Designing a minibinder for a bacterial four helix bundle

The target is a bacterial four helix bundle protein, or possibly one domain of it. The binding site runs along its helices and mixes acidic, hydrophobic and basic side chains.

Target sequence: MTELELKERFKKFSIRIIKMVDSMPDTISGRAIGSQVVRSGTSPAANYRAACLGKSEKDFLNKLKMVEEELDETSHWLEVIMETGMLPENRVKPLYTECLELLKIIISSIVSTRKHLDCIK

Starting binder, 94 residues: MPDRPPLPPKVREALERLDARRAEEGKPPLSVLSYEEVLKRSGRSYVLVLEDEETEDHEVVTVPASEIASITKVSEDRLEVRFRSGGSLTFVKV

The two are predicted to dock like this:
Amino acid sequence: MTELELKERFKKFSIRIIKMVDSMPDTISGRAIGSQVVRSGTSPAANYRAACLGKSEKDFLNKLKMVEEELDETSHWLEVIMETGMLPENRVKPLYTECLELLKIIISSIVSTRKHLDCIK
Amino acid sequence: MPDRPPLPPKVREALERLDARRAEEGKPPLSVLSYEEVLKRSGRSYVLVLEDEETEDHEVVTVPASEIASITKVSEDRLEVRFRSGGSLTFVKV
């Protein structure tokens, strides 16, 4: 998968997160969780783009670790949304599945980048 | 071919991909996986990193937490992941 393809995939993921949040209940908890998941779910796209523009491979690795943390947090909020019943599981589960696929891709990229940095030393 | 312990399908398929790439280099199937950071929990799943230090290759696989029976540090340099399917993987710190 190319960097361009992954940027596009993260952008689409961000849009799906935003659309999900717009359909969350207008309650104290719905607004609070919606605020958290929209931030954590859209930041990966921005941080991955920044990683691709970075000046060094160490900066790239640091940005990828930020993306990993954000995807992990997003996966947590998506589970909470499903387990509380704020949205039907069948509406949220496809987005949760994509979140985990993106996380898998990012972890693989972190492993590869770390190994390359160790080789240069 | 010897009977492999029953592993979750996604884990088995990931090992098969690693073994296929090893075979392209004339190497036998993996018998031991390296251990740096094996498994990370994310939500209701674990993300398992399968590393082959000989080829500098890896696979990353997602496993539902419900499919893992135990994660045991067997010794200072060994970790065992047992699956509810009955199979297990052993990782060695390198």
């Amino acid at each position: 998968m190319t960097e361009l393809e992954l940027k596009e995939r993260f952008k689409k993921f961000s849009i799906r997160i935003i659309k999900m949040v717009d359909s969350m209940p207008d309650t104290i908890s719905g607004r609070a969780i919606g605020s958290q998941v929209v931030r954590s779910g859209t930041s990966p796209a921005a941080n991955y783009r920044a990683a691709c523009l970075g000046k060094s491979e160490k900066d790239f690795l640091n940005k990828l670790k930020m993306v990993e943390e954000e995807l992990d947090e997003t996966s947590h909020w998506l589970e909470v949304i499903m387990e509380t019943g704020m949205l039907p599981e069948n509406r949220v589960k496809p987005l949760y599945t994509e979140c985990l696929e993106l996380l898998k891709i990012i972890i693989s990229s972190i492993v590869s980048t770390r190994k390359h940095l160790d080789c240069i030393k | 071919m010897p009977d492999r312990p029953p592993l979750p399908p996604k884990v088995r398929e990931a090992l098969e991909r690693l073994d296929a790439r090893r075979a392209e280099e004339g190497k036998p199937p993996l018998s031991v996986l390296s251990y740096e950071e094996v498994l990370k929990r994310s939500g209701r799943s674990y993300v398992l990193v399968l590393e082959d230090e000989e080829t500098e290759d890896h696979e990353v696989v997602t496993v539902p937490a419900s499919e893992i029976a135990s994660i045991t540090k067997v010794s200072e340099d060994r970790l065992e992941v047992r699956f509810r399917s009955g199979g297990s993987l052993t990782f060695v710190k390198v």

The starting binder meets the site with a loop and two strands. Each step makes one or two swaps in the template, the best design so far. All structures and binding outcomes here are computed, and none has been tested by experiment.

Step 1. What does K to E at position 10 do? Prediction: the variant is expected to be a stronger binder. In the binder's first helix, K10 has no steady target contact, while E10 just grazes target K104. An acid probably suits that positive neighbor better than another lysine does. The swap enters the template.

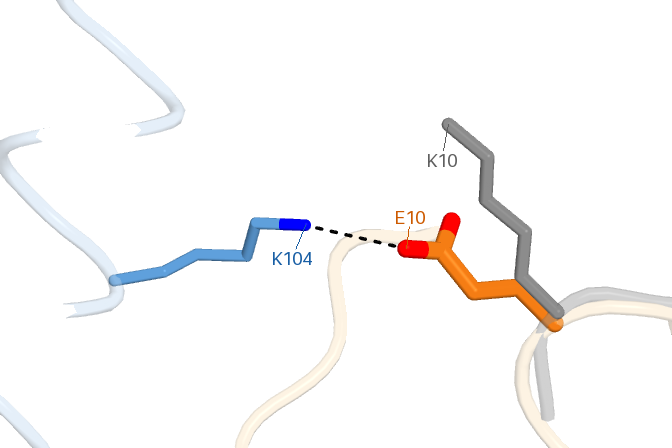
K to E at position 10 beside target K104, with the old side chain gray, the new one orange and target residues blue. Only one of the repeated predictions is pictured each time, with dashes for its possible hydrogen bonds; the text counts only contacts that most of the models share.

Step 2. What about E to A at position 25, in the first helix, together with L to I at position 30, in a loop? Prediction: a stronger binder is expected, and both swaps stay. Neither position holds a target contact before or after, though binder K40 now packs against target E68. Any benefit seems indirect and cannot be assigned to either swap.

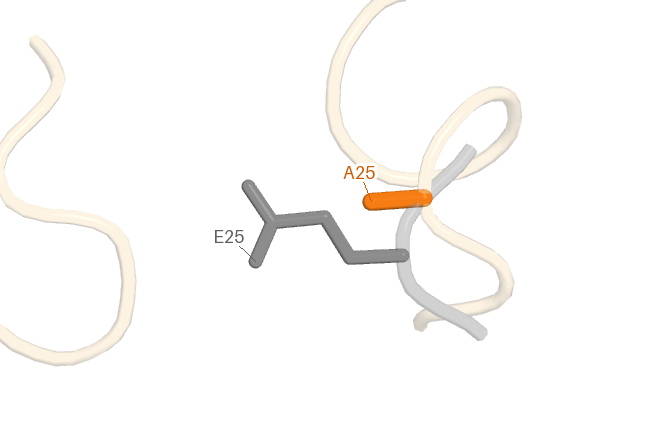
E to A at position 25, with no target residue close enough to draw.

Step 3. How does G to D at position 43 fare? Prediction: this design should be a much weaker binder. The loop glycine brushes target E79, whereas D43 makes no steady contact, and binder K40 loses its salt bridge to target E68. Aspartate may be repelled by E79, or the loop may need glycine's flexibility. G43 stays.

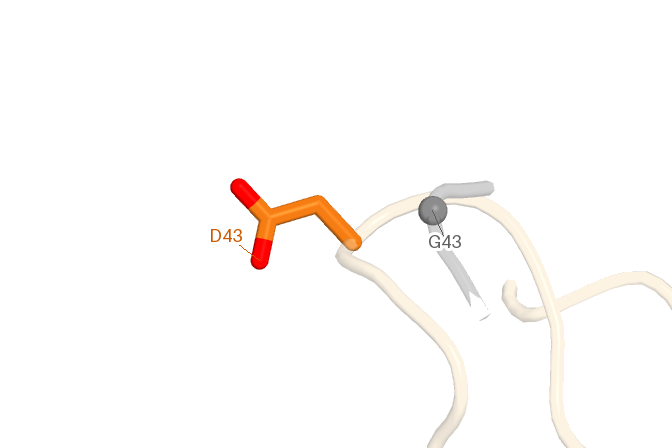
G to D at position 43, with the old binder laid onto the new pose and no target residue near enough to show.

Step 4. What happens with Y in place of E at position 51? Prediction: the change from E to Y is expected to leave binding about the same. On the first strand, a salt bridge to target K115 gives way to packing against target V111 and K115. The trade looks even, and the template keeps E51.

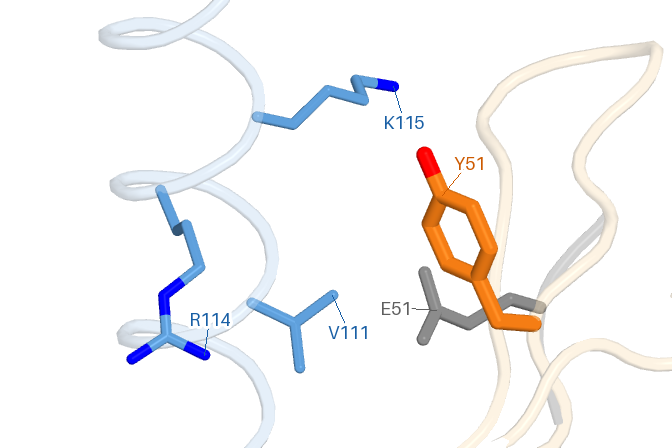
E to Y at position 51, with target V111, R114 and K115.

Step 5. What follows from E to S at position 36? Prediction: we expect a weaker binder. In the loop, E36 forms a salt bridge with target R114, despite lying near the like charge of target D118. Serine hardly reaches R114, and losing the bridge apparently outweighs any relief from repulsion. The swap is dropped.

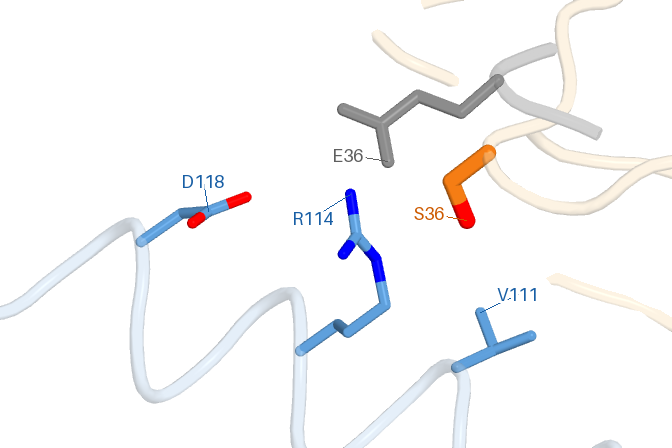
E to S at position 36, with target V111, R114 and D118.

Step 6. And E to N at position 56? Prediction: neither a stronger nor a weaker binder is expected. On the second strand, E56 only skims target K115, while N56 hydrogen bonds to it and packs against it. Giving up a favorable charge may offset the closer fit. The template is unchanged.

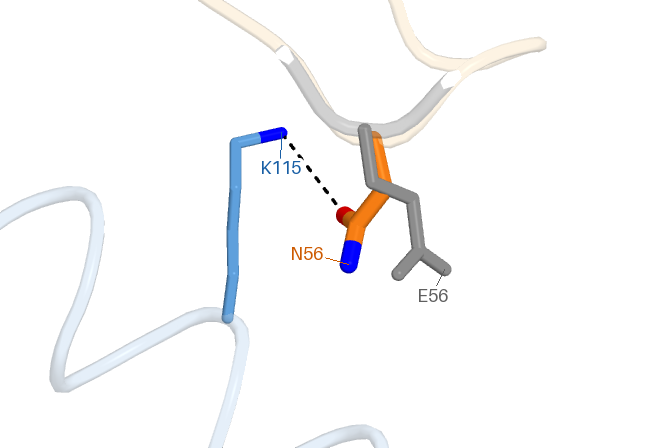
E to N at position 56, next to target K115.

Step 7. What comes of E to D at position 37? Prediction: the result is expected to be a stronger binder, and it becomes the template. Neither loop residue steadily touches the target, but contacts shift elsewhere. Binder E10 gains a salt bridge to target K104, binder R41 gains one to target D72, and binder K40 moves its packing from target E68 to I107. Binder S42 gives up hydrogen bonds to target D72 and S75. The shorter side chain may let the loop settle differently.

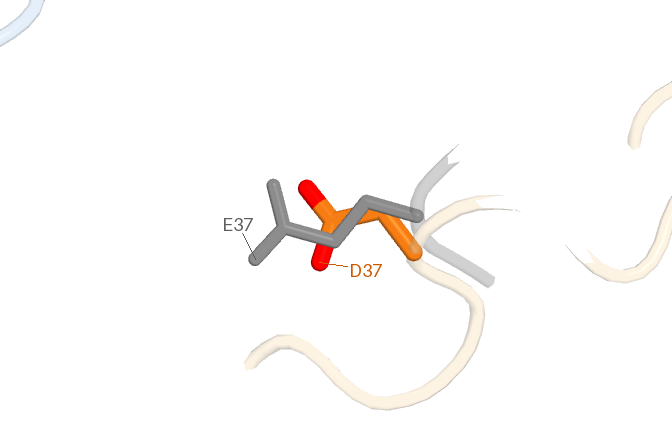
E to D at position 37, with no target residue within drawing range.

Step 8. How about S to R at position 45? Prediction: a far weaker binder is expected, so S45 stays. This first-strand serine hydrogen bonds to target Y96 through the backbone. Arginine bonds to Y96, bridges to target E79 and packs against target L100, yet the salt bridges from binder E10 to target K104 and binder R41 to target D72 disappear. It may crowd R41, which already uses this patch.

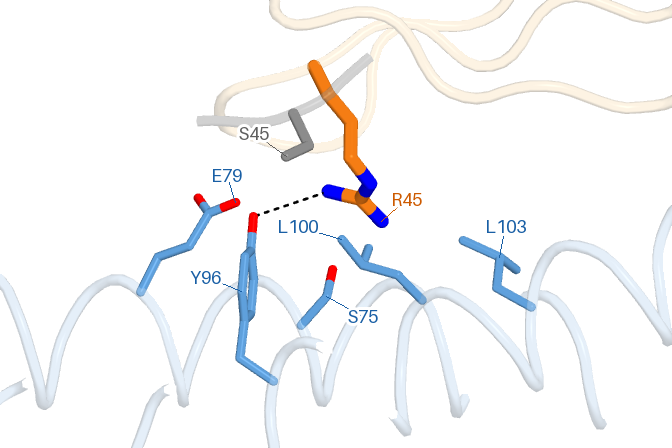
S to R at position 45, with target S75, E79, Y96, L100 and L103.

Step 9. What does E to I at position 10 bring? Prediction: this variant is expected to be a much weaker binder. Isoleucine cannot form the salt bridge to target K104 and finds no other steady contact. Binder R41 also loses its links to target D72, S75 and E79. Together with step 1, this suggests that negative charge matters here, and E10 remains.

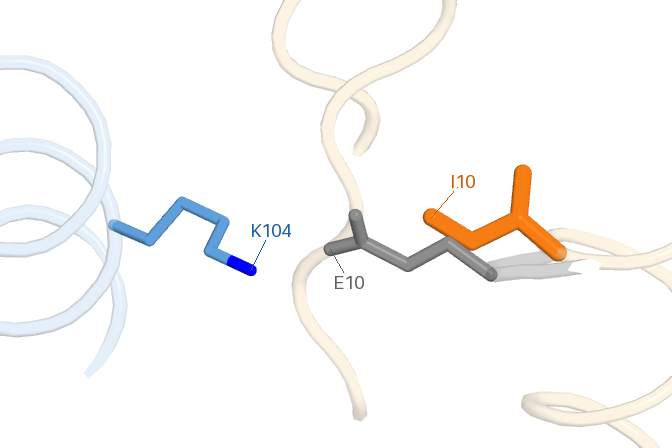
E to I at position 10, beside target K104.

Step 10. What if we swap K to Q at position 40? Prediction: expect a substantially weaker binder. The loop lysine pairs its charge with target E68 and packs against target I107, while the shorter, neutral glutamine does neither. Neighboring binder R41 loses contacts too, so K40 plausibly helps seat the loop. It is retained.

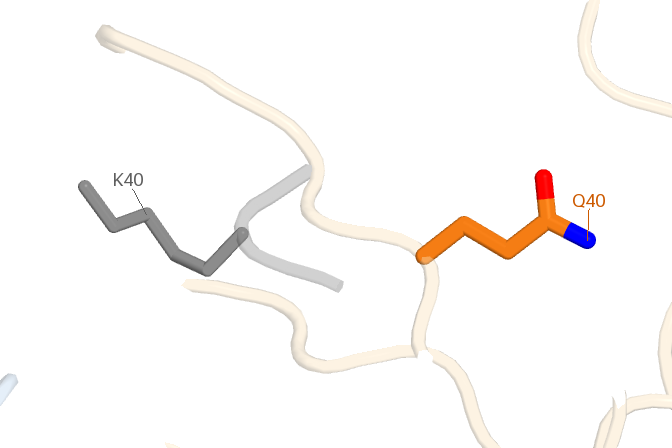
K to Q at position 40, with the old binder laid onto the new pose and no target residue close enough to draw.

Step 11. What is the effect of Y to K at position 35? Prediction: the design is expected to be a stronger binder, and the swap carries forward. This loop position has no steady target contact either way. Binder R44 gains packing against target Y96, but the contacts do not reveal why.

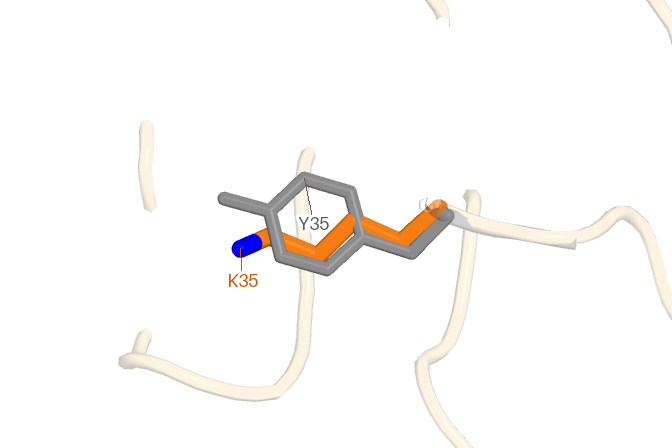
Y to K at position 35, with no target residue near enough to show.

Step 12. How does R to A at position 44 play out? Prediction: a much weaker binder is the expectation. From the loop, R44 packs against target E79, M82 and Y96 and forms a salt bridge with target E89. Alanine keeps only the packing and backbone hydrogen bond with E79, presumably lacking the reach for the rest. R44 stays.

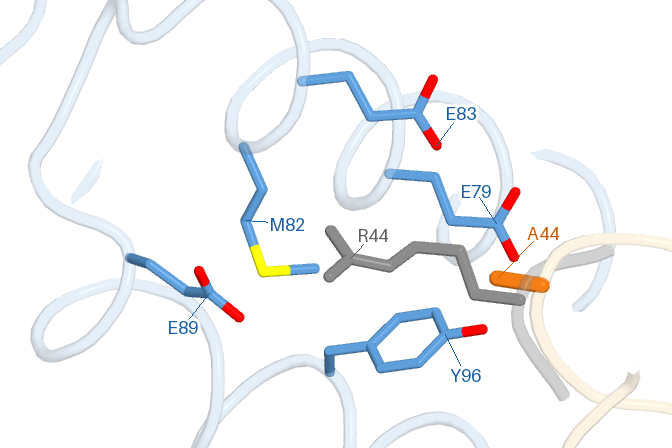
R to A at position 44, with target E79, M82, E83, E89 and Y96.

Step 13. What about R to K at position 44 combined with T to R at position 62? Prediction: the pair is expected to make a far weaker binder and is discarded. In the template, R44 has the contacts just described, and second-strand T62 packs against target L100 and K104. The variant cannot be placed reliably on the target, so its contacts are unknown and this step cannot apportion blame.

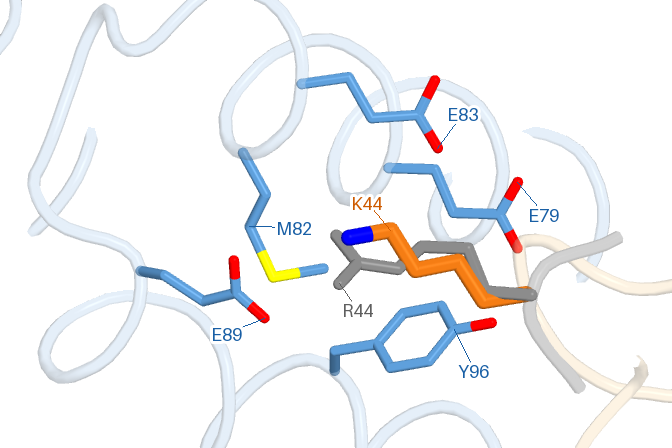
R to K at position 44, with the variant laid onto the earlier pose beside target E79, M82, E83, E89 and Y96.

Step 14. What happens with E to Q at position 10 plus V to T at position 60? Prediction: this should be a much weaker binder, with no dependable binding position. Glutamine lacks the charge that pairs with target K104. Threonine adds a polar group where second-strand V60 packs against target K104, I107 and S108. Either could hurt, and neither is kept.

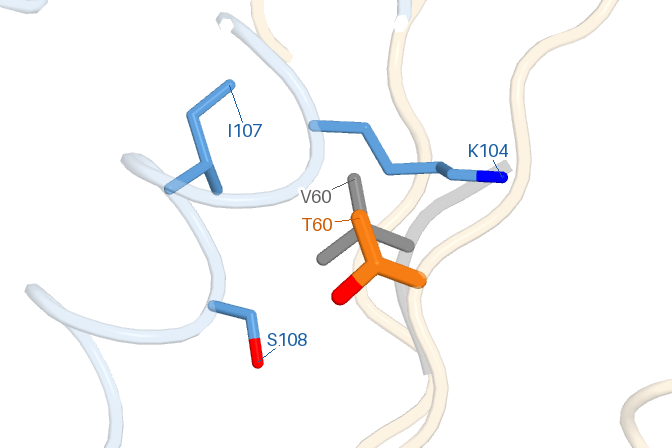
V to T at position 60, with target K104, I107 and S108.

Step 15. How does H to R at position 58 turn out? Prediction: a markedly weaker binder is expected. On the second strand, H58 hydrogen bonds to target S108 and packs against S108 and V111. Arginine keeps all this and adds a bond to target S112, but brings positive charge near target K115. That repulsion may shift the binder, whose E10 and R41 lose their bridges to target K104 and D72. H58 remains.

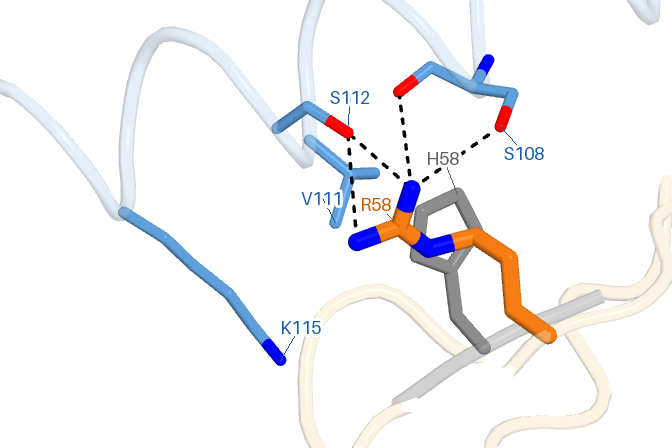
H to R at position 58, with target S108, V111, S112 and K115.

Step 16. What does R to S at position 44 do? Prediction: the serine variant is expected to be a far weaker binder and is set aside. It hydrogen bonds to target E79 and Y96, but loses arginine's packing and the bridge to target E89. Small polar contacts seem a poor substitute.

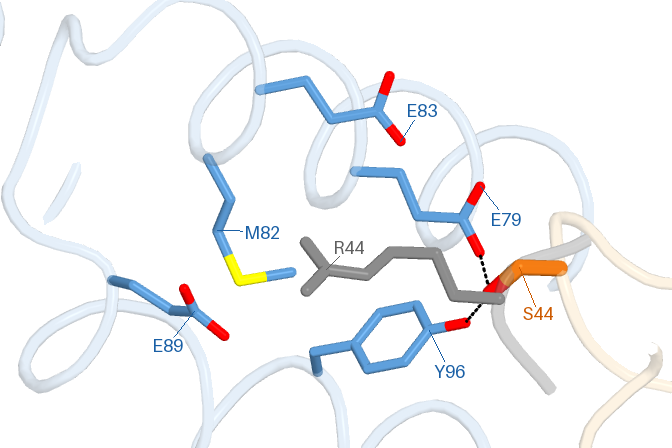
R to S at position 44, with target E79, M82, E83, E89 and Y96.

Step 17. And R to K at position 44 on its own? Prediction: we expect a much weaker binder, so the template stands. Lysine keeps hold of target E79 but bridges to E83 instead of E89, leaving M82 and Y96 behind. Positive charge alone seems insufficient, and arginine's length and broad, flat tip probably matter. This swap could account for much of the loss in step 13.

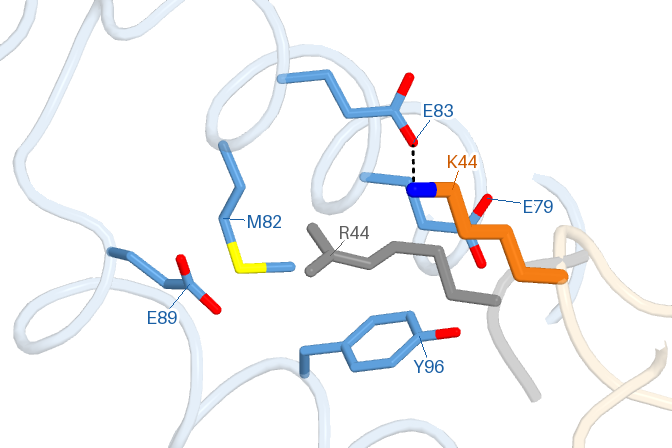
R to K at position 44, with target E79, M82, E83, E89 and Y96.

The best design is the template from step 11. It carries K to E at position 10, E to A at 25, L to I at 30, Y to K at 35 and E to D at 37. It is expected to be a much stronger binder than the start, and its interface is modelled with confidence.

Final sequence: MPDRPPLPPEVREALERLDARRAEAGKPPISVLSKEDVLKRSGRSYVLVLEDEETEDHEVVTVPASEIASITKVSEDRLEVRFRSGGSLTFVKV

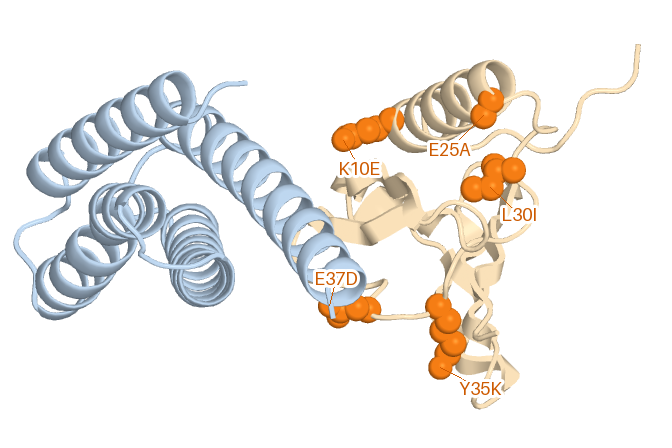
The final complex, with the target pale blue, the binder pale orange and side chains that differ from the start as orange spheres.

So what does this target want? The predictions favor a positive binder loop over its acidic residues: K40 at target E68, R41 at D72 and E79, and specifically arginine at 44, spanning target E79, M82, Y96 and E89. They also favor small neighbors, G43 and S45, and an acid at binder position 10 facing target K104. An acid at 36 is preferred over serine, although its bridge to target R114 is not a steady feature of the final model.

On the second strand, binder H58, V60 and T62 cover the target surface from L100 to V111, though the last two are never changed alone. Binder positions 51 and 56, near target K115, tolerate the neutral swaps tried. The predictions argue against shortening or neutralizing the charged anchors, adding an acid at 43, or placing arginine at 45 or 58, where extra local contacts come with lost salt bridges elsewhere.